Researcher: The target is a GAF domain-containing protein from Acidobacteriota, and the binder is a 74-residue helical minibinder. How does the starting design sit?

Target: MTQNNDHGMEEIVLPEHLLPLESVLGQGVSALDLSMVLAKIFRVQYTEVAMLRLEKGLLRFIFPEHLRTTGAIPLSSKAVAAHTALSKKAEIFNNFARVKHASIFETIKPTTTDFEDPPPPPIQKLMSVPIIDRGANVVGVIQISRKGLDPKYAQDFSREDLHDLEIVAGLLATAPALLAN

Starting binder: SKKYTPDEYVEMLVEVLEKGEDLEKRFEKLFKENPYLLEYARKNRKALWDFLQAVGIYWEDIKILFKQVKKMSQ

In silico complex, binder last:
């Protein structure tokens, strides 16, 4: 009986709802295109998808675009993404924001004459998953969030959601072009 | 005063934010000593707010940071 070496690797079973992701990654799409596909899969906004690369002990955003030049996150920091990279463990945070209702209300009160742009809404729910290559090295972190003023309208992430994101991270580890920039 | 890179400015802000105490006083001192950092934070408010929240800084503490930026910019 001849065993094909590619047989086991090419027959990794993806859940049906993740099949569109495999096709998109095979086409060499941009980080934005990938984020829009992920947003549909996880039922979030594309701006709630974040991808970071790890290079020389620093995490830098690849997406969202406006964060690419804002700064870097050292692995020594207390940031969630740094902990994710160091621990190599996927995590769910279904009570991420620590925001008093009164603080949000004060910021957006309709009677204020302050014409500044409103602040971004709080992150209410977060998944943070390491991207680990075949050599067991962390090459990045992928995060998916739900933002909003009221935590009741941001649905919890489930263990199934986290498992799906771990599968996504495994696929991303095989598509290094997205992490190269 | 000295100019720093965006990476260095963010590190300076995060160092204060991670202490979690006396934030108004600590930012006042920081911005008095670093007017270029004050200008950086003022000009990049939305991106910096998004960045700091994404790395896990409490939304209320970021609010204190930008209240101080507004106060010291006027």
């Amino acid at each position: 009986m001849t065993q094909n070496n590619d047989h086991g690797m090419e027959e990794i079973v993806l859940p049906e709802h993740l099949l569109p992701l495999e096709s998109v990654l095979g086409q060499g799409v941009s980080a934005l295109d990938l984020s829009m596909v992920l947003a549909k899969i996880f039922r979030v906004q594309y701006t709630e998808v974040a991808m970071l690369r790890l290079e020389k002990g620093l995490l830098r955003f690849i997406f969202p675009e406006h964060l690419r030049t804002t700064g870097a996150i050292p692995l020594s920091s207390k940031a969630v993404a740094a902990h994710t990279a160091l621990s190599k463990k996927a995590e769910i945070f279904n009570n991420f924001a620590r925001v008093k209702h009164a603080s949000i209300f004060e910021t957006i009160k309709p009677t204020t004459t302050d014409f500044e742009d409103p602040p971004p809404p709080p992150i209410q729910k977060l998944m943070s998953v390491p991207i680990i290559d075949r050599g067991a090295n962390v090459v990045g972190v992928i995060q998916i969030s739900r933002k909003g003023l009221d935590p009741k309208y941001a649905q919890d992430f489930s263990r199934e959601d986290l498992h799906d994101l771990e599968i996504v991270a495994g696929l991303l580890a095989t598509a290094p072009a997205l992490l190269a920039n | 005063s000295k100019k720093y890179t965006p990476d260095e400015y963010v590190e300076m802000l995060v160092e204060v934010l991670e202490k979690g105490e006396d934030l108004e006083k600590r930012f006042e001192k920081l911005f008095k000593e670093n007017p270029y950092l004050l200008e950086y934070a003022r000009k990049n408010r939305k991106a910096l707010w998004d960045f700091l929240q994404a790395v896990g800084i409490y939304w209320e503490d970021i609010k204190i940071l930008f209240k101080q930026v507004k106060k010291m910019s006027q």

Modeller: Mostly through its third helix, with help from helices 1 and 4. Everything here, from the poses to the effects on binding, is computed; nothing is measured in a lab. In the model, binder Phe51 nestles among the target's Phe61, Thr70, Gly71, Ala72 and Ile73. Binder Trp49 and Trp59 lie along a proline-rich loop, Pro118 to Pro122. Binder Asp7 forms a salt bridge with target Arg60, and binder Tyr58 rests on target Arg98. This design is the first template.

Researcher: Take Tyr58, in the loop before helix 4. What does Y58F do?

Modeller: It is predicted to be neutral, so the template stays. Tyr58 lies against target Arg98; Phe58 does too, and also reaches Lys100. The ring remains and only the hydroxyl goes, which suggests that the hydroxyl matters little here.

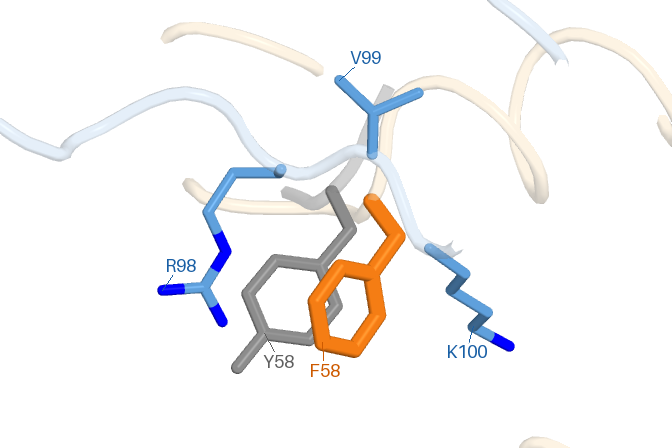
Y58F in close-up, with the old side chain in gray, the new one in orange and target residues Arg98, Val99 and Lys100 in blue. Throughout, dashed lines are the polar contacts of just the one model drawn; some don't hold up in repeat predictions, and the text doesn't count them.

Researcher: And F51N, in the middle of helix 3?

Modeller: This mutant underperforms in silico, and the template is kept. Asn51 hydrogen-bonds to target Thr70 and to the backbone of Gly71, but contact with Ala72 and Ile73 disappears. Binder Tyr40 also loses its hydrogen bond to Thr70's backbone. A small polar side chain probably can't replace a large aromatic one in this largely nonpolar patch.

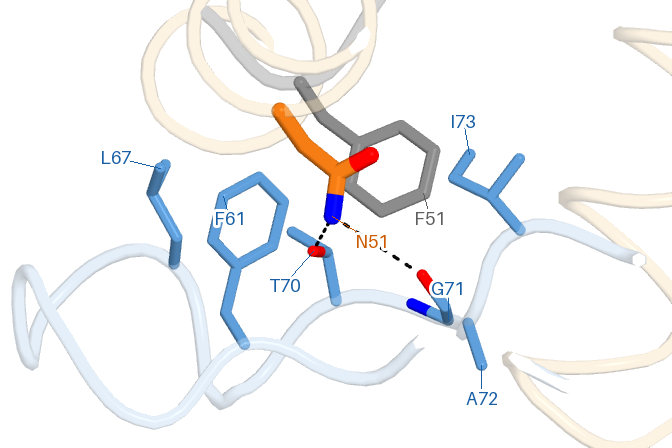
F51N beside target residues Phe61, Leu67, Thr70, Gly71, Ala72 and Ile73.

Researcher: Lys46 is also on helix 3. What about K46R?

Modeller: Predicted affinity is essentially unchanged, and the template stands. Lys46 only grazes target His66 and Pro120, while Arg46 grazes Asp117 instead. The positive charge is kept and neither side chain has a firm hold, so a small effect is unsurprising.

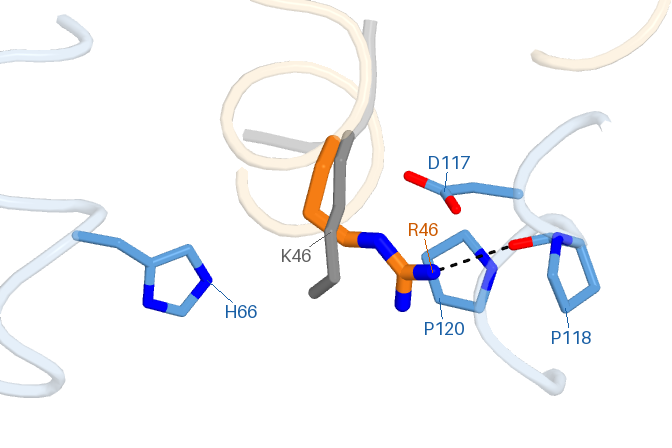
K46R with target residues His66, Asp117, Pro118 and Pro120.

Researcher: What happens with E60Y, on helix 4?

Modeller: The edit makes no real difference in the predictions, so it isn't carried forward. Glu60 has slight contact with target Arg98 and Lys100; Tyr60 swaps that for slight contact with Glu106. One weak interaction seems to replace another.

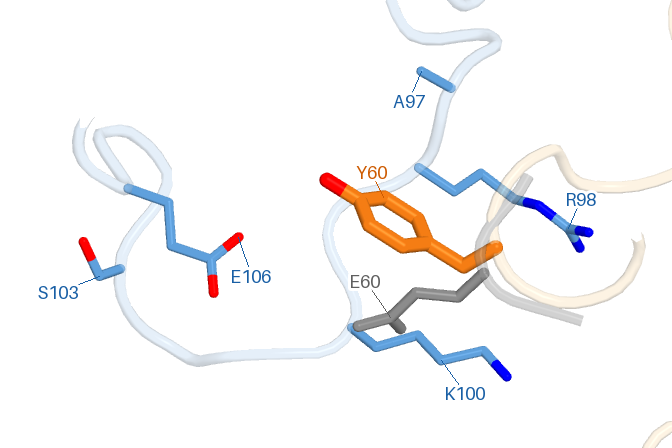
E60Y near target residues Ala97, Arg98, Lys100, Ser103 and Glu106.

Researcher: Next is Ala47 on helix 3. Does A47D change anything?

Modeller: Not noticeably: it is predicted to be neutral, and the template remains as it was. Ala47 lightly meets target His66, Leu67 and Thr70, whereas Asp47 settles more firmly against His66. The gain is local and apparently too small to matter.

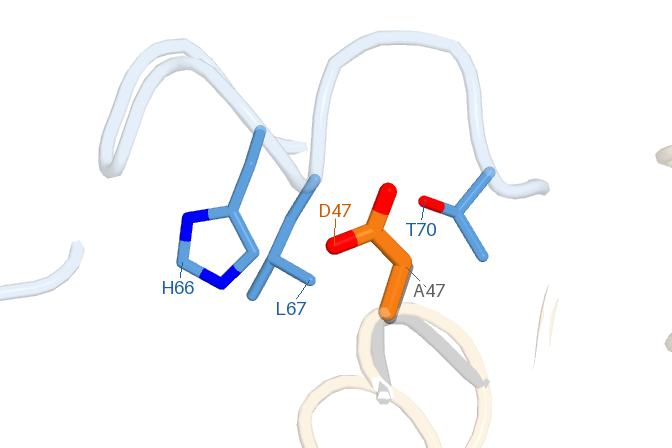
A47D facing target residues His66, Leu67 and Thr70.

Researcher: Val10 is on helix 1, by the target's Thr70 to Ala72 stretch. How does V10K fare?

Modeller: It is predicted to be strongly deleterious, and the template is retained. Lys10 does gain a hydrogen bond to the backbone of target Thr70. Around it, though, binder Asp7 loses both its salt bridge with Arg60 and its hydrogen bond to Ala72's backbone, and Tyr40 loses its hydrogen bond to Thr70's backbone. The long, charged side chain seems to cost more than it brings.

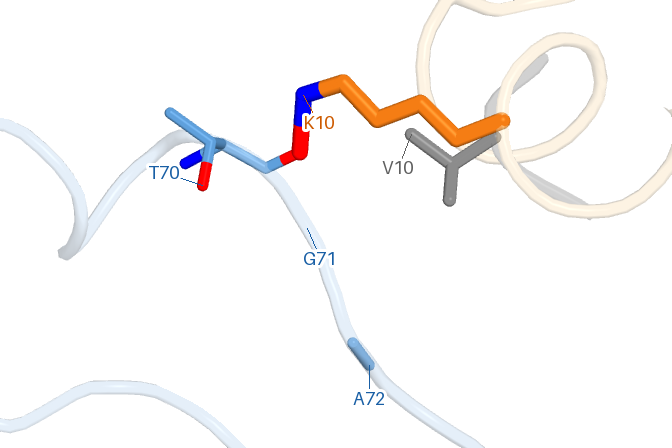
V10K against target residues Thr70, Gly71 and Ala72.

Researcher: Trp59, on helix 4, touches target Pro119 and Pro122. What about W59R?

Modeller: It comes out level with the template, which doesn't change. Arg59 forms a salt bridge with target Glu106, its backbone bonds to that of Arg98, and the side chain keeps the hydrogen bond to Pro120's backbone. It loses contact with Pro119, and binder Gln53 loses a hydrogen bond to Ile123's backbone. The new charge pairing may roughly offset the lost aromatic surface.

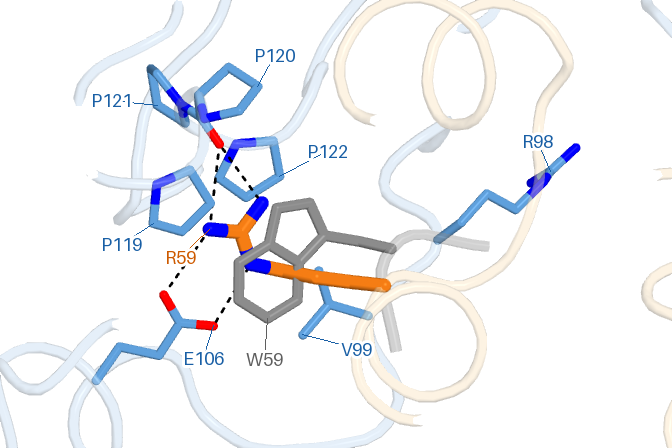
W59R with target residues Arg98, Val99, Glu106 and Pro119 to Pro122.

Researcher: Back on helix 1, what does D7I do?

Modeller: It is predicted to bind worse, so Asp7 stays in the template. Asp7 has a salt bridge with target Arg60 and a hydrogen bond to the backbone of Ala72; Ile7 merely brushes both residues. Ile has no charge to offer Arg60, which likely explains the loss.

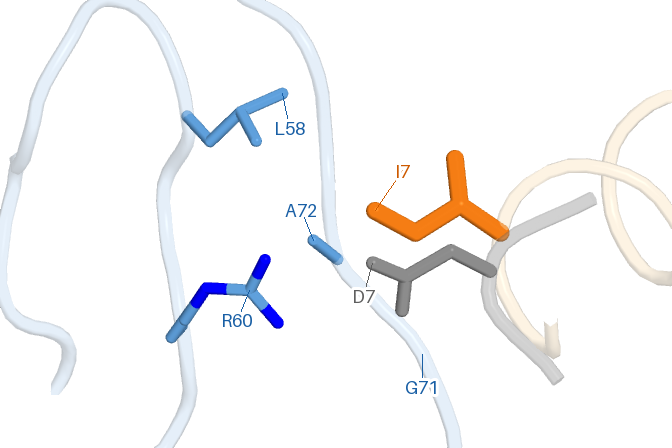
D7I by target residues Leu58, Arg60, Gly71 and Ala72.

Researcher: Trp49, on helix 3, lies on target Pro119 and Pro120. What if it is cut back with W49A?

Modeller: Predicted affinity is far lower, and the template keeps its Trp. Ala49 has no steady contact with the target, and binder Arg45 loses its hydrogen bond to Asp117's backbone. The likely cause is the loss of a broad aromatic surface against the prolines.

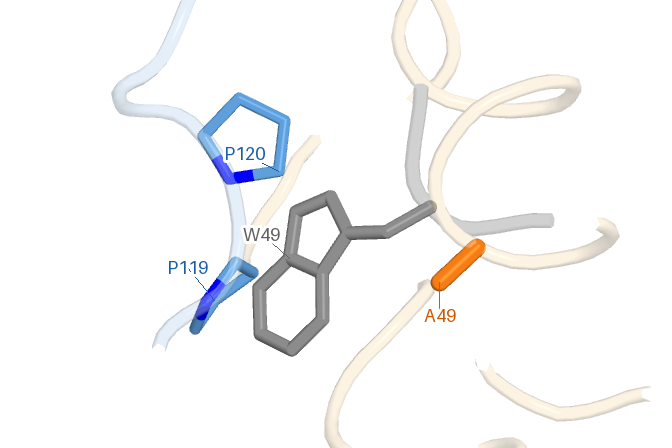
W49A at target residues Pro119 and Pro120.

Researcher: Its neighbour Asp50 hydrogen-bonds to target His66. And D50G?

Modeller: The edit is predicted to impair binding, and the template is unchanged. Gly50 has no side chain with which to bond to His66, and only faint contact with Leu67 and Pro120 is left. Losing that polar partner is the simplest explanation.

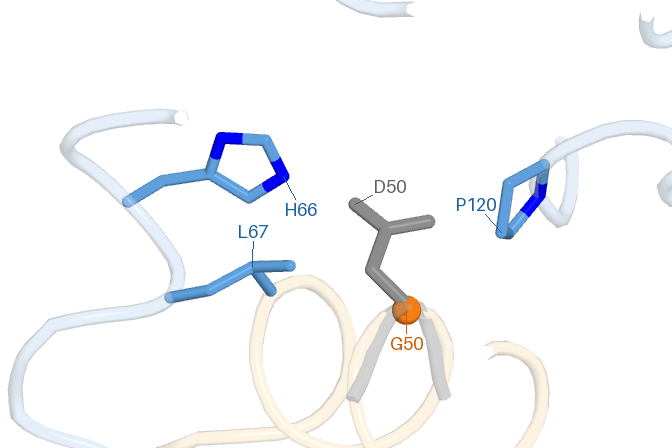
D50G near target residues His66, Leu67 and Pro120.

Researcher: Leu48 has only slight contact with target Thr70. Does L48E matter?

Modeller: Very much: this mutant is predicted to bind far worse, and the template holds. Glu48's own contacts hardly differ, just touching Thr70 and Gly71, so they don't explain the size of the drop. Elsewhere, Tyr40 loses its hydrogen bond to Thr70's backbone and Val55 its contact with target Ala79. A charge may simply be poorly tolerated in place of this nonpolar side chain.

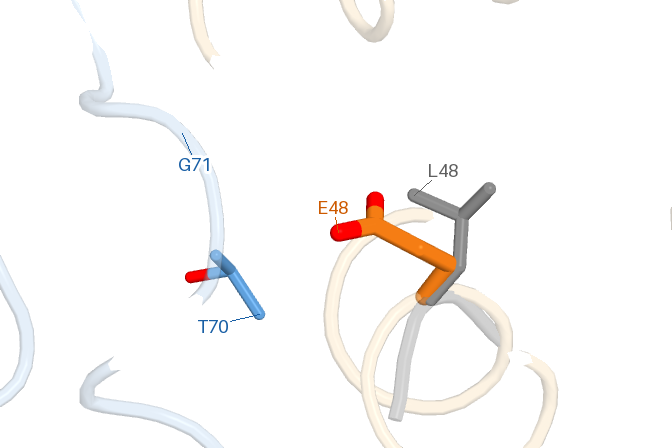
L48E with target residues Thr70 and Gly71.

Researcher: Return to Val10, this time with a long but uncharged side chain: V10M.

Modeller: It is predicted to be neutral, and the template stays put. Met10 makes fuller contact with target Thr70 and Gly71 than Val10 does, without a measurable benefit in the ranking. Beside V10K, this suggests that the charge, more than the length, is the problem at this position.

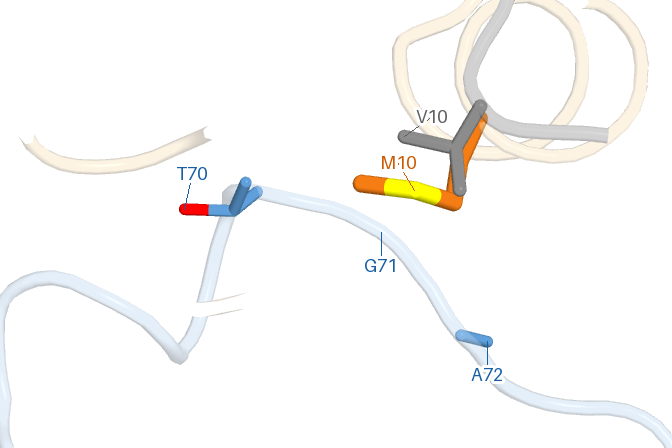
V10M against target residues Thr70, Gly71 and Ala72.

Researcher: And position 59 again, now with W59Y?

Modeller: This one outperforms the template in silico and becomes the new template. Tyr59 keeps the side-chain hydrogen bond to Pro120's backbone and the contact with Pro122, adds Ile108, and pairs backbone to backbone with Arg98. Arg59 has that backbone pairing too, yet is only neutral, so the pairing alone is not enough. Combining it with an aromatic side chain may be what helps.

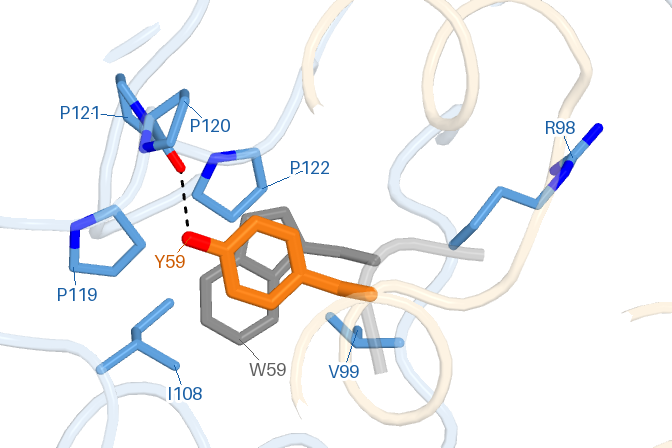
W59Y among target residues Arg98, Val99, Ile108 and Pro119 to Pro122.

Researcher: With Tyr59 in place, can a flexible nonpolar side chain stand in for Trp49? Try W49M.

Modeller: It is predicted to be deleterious, so the template keeps Trp49. Met49 still lies on target Pro119 and Pro120, but binder Ala47 loses His66, and Tyr58 loses Val99 and Lys100. Met probably offers those prolines less than a flat aromatic ring does.

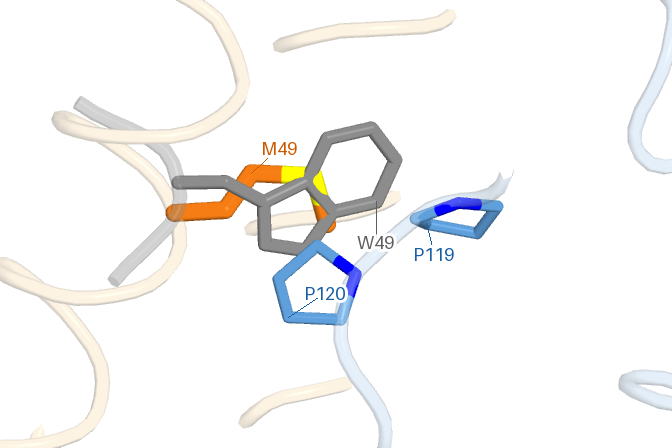
W49M over target residues Pro119 and Pro120.

Researcher: In this template, Tyr58 touches target Arg98, Val99 and Lys100. What does Y58S do?

Modeller: It underperforms, and the template is kept. Ser58 has no steady contact with the target, and neighbouring Tyr59 loses its backbone pairing with Arg98 and its contact with Ile108. Since Phe58 is neutral, the missing ring is the likelier cause than the missing hydroxyl.

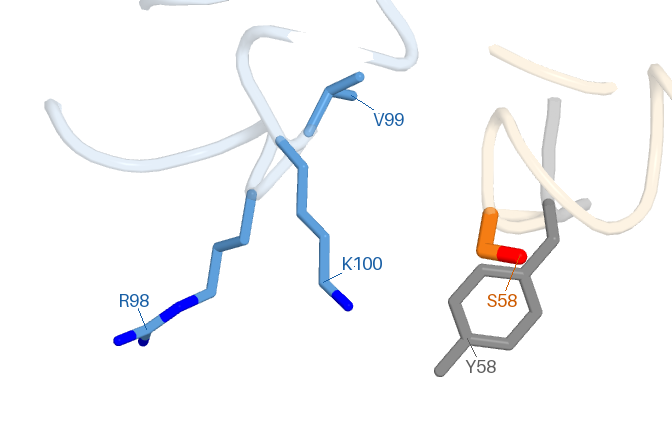
Y58S with target residues Arg98, Val99 and Lys100.

Researcher: Glu60 now hydrogen-bonds to the backbone of target Lys100. And E60W?

Modeller: Predicted affinity is lower, and Glu60 remains in the template. Trp60 gives up that hydrogen bond and only skims Ala97 to Lys100, while Tyr59 loses its backbone pairing with Arg98. Tyr60 is neutral in the earlier template, so losing the negative charge may not be the whole story; Trp's bulk could contribute.

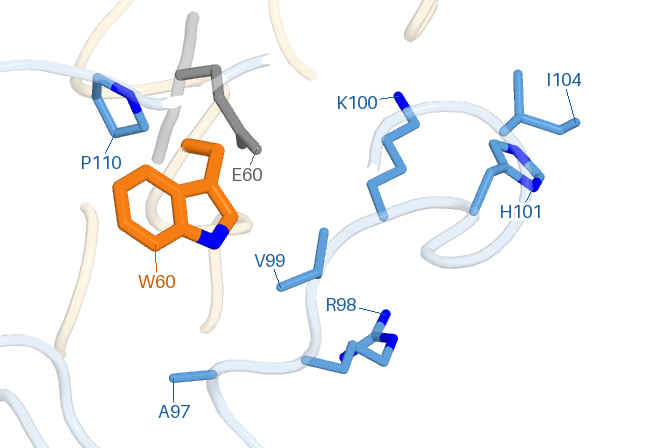
E60W beside target residues Ala97, Arg98, Val99, Lys100, His101, Ile104 and Pro110.

Researcher: Val55, near the end of helix 3, touches target Ile73. What about V55W?

Modeller: The edit is predicted to improve binding, and it joins W59Y in the template. Trp55 keeps Ile73 and spreads onto Pro74, Ser77 and Ala79, with a backbone-to-backbone hydrogen bond to Val80. Some contacts made by Tyr58, Tyr59 and Glu60 are lost, but the larger nonpolar surface appears to outweigh them.

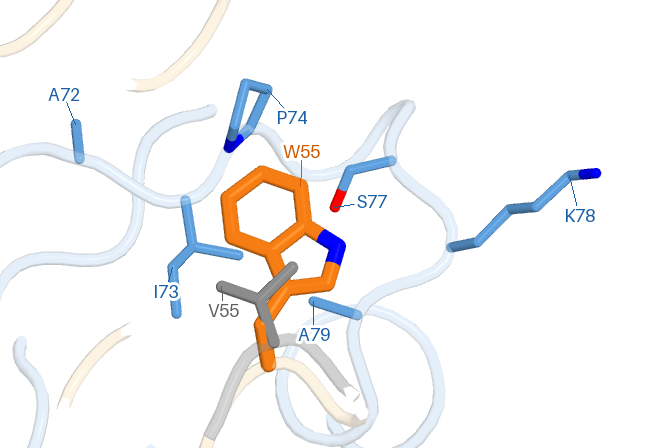
V55W with target residues Ala72, Ile73, Pro74, Ser77, Lys78 and Ala79.

Researcher: Which design is best overall, then?

Modeller: The one carrying W59Y and V55W. It is predicted to bind far better than the starting design, and its modelled interface is confident.

Final binder: SKKYTPDEYVEMLVEVLEKGEDLEKRFEKLFKENPYLLEYARKNRKALWDFLQAWGIYYEDIKILFKQVKKMSQ

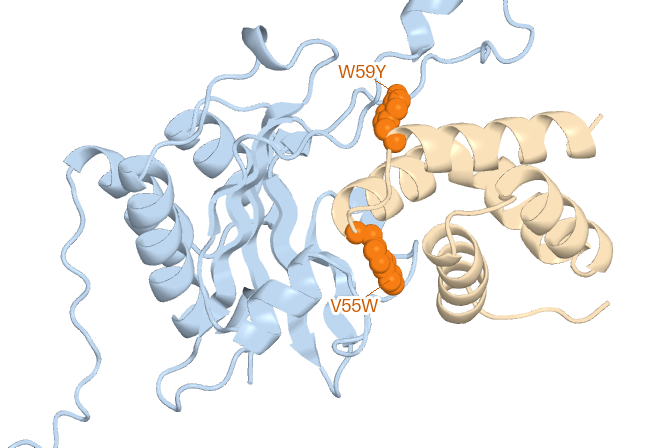
The whole final complex, with the target in pale blue, the binder in pale orange and the side chains that differ from the start as orange spheres.

Researcher: What does this target want from a binder?

Modeller: The predictions favor a helix 3 rich in aromatic side chains: Trp49 on the target's prolines, Phe51 in the Phe61 to Ile73 patch, and Trp55 reaching from Ile73 to Ala79. Shrinking Trp49 to Ala or Met, or making position 51 polar with Asn, is predicted to cost affinity. Position 58 wants an aromatic ring, Tyr or Phe, rather than Ser. At position 59, Tyr ranks above both Trp and Arg.

Polar side chains pay off where they have a clear partner: Asp7 with Arg60, and Asp50 with His66. Charge looks risky at positions 10 and 48, where Lys and Glu respectively do badly, though Met is tolerated at 10. Position 60 accepts Glu, and Tyr in the earlier template, but not Trp. The single edits tried at 46 and 47 change little. Tyr40, Arg45, Gln53 and Lys70 also hold on to the target in the final model, but none of them is varied, so their importance remains open.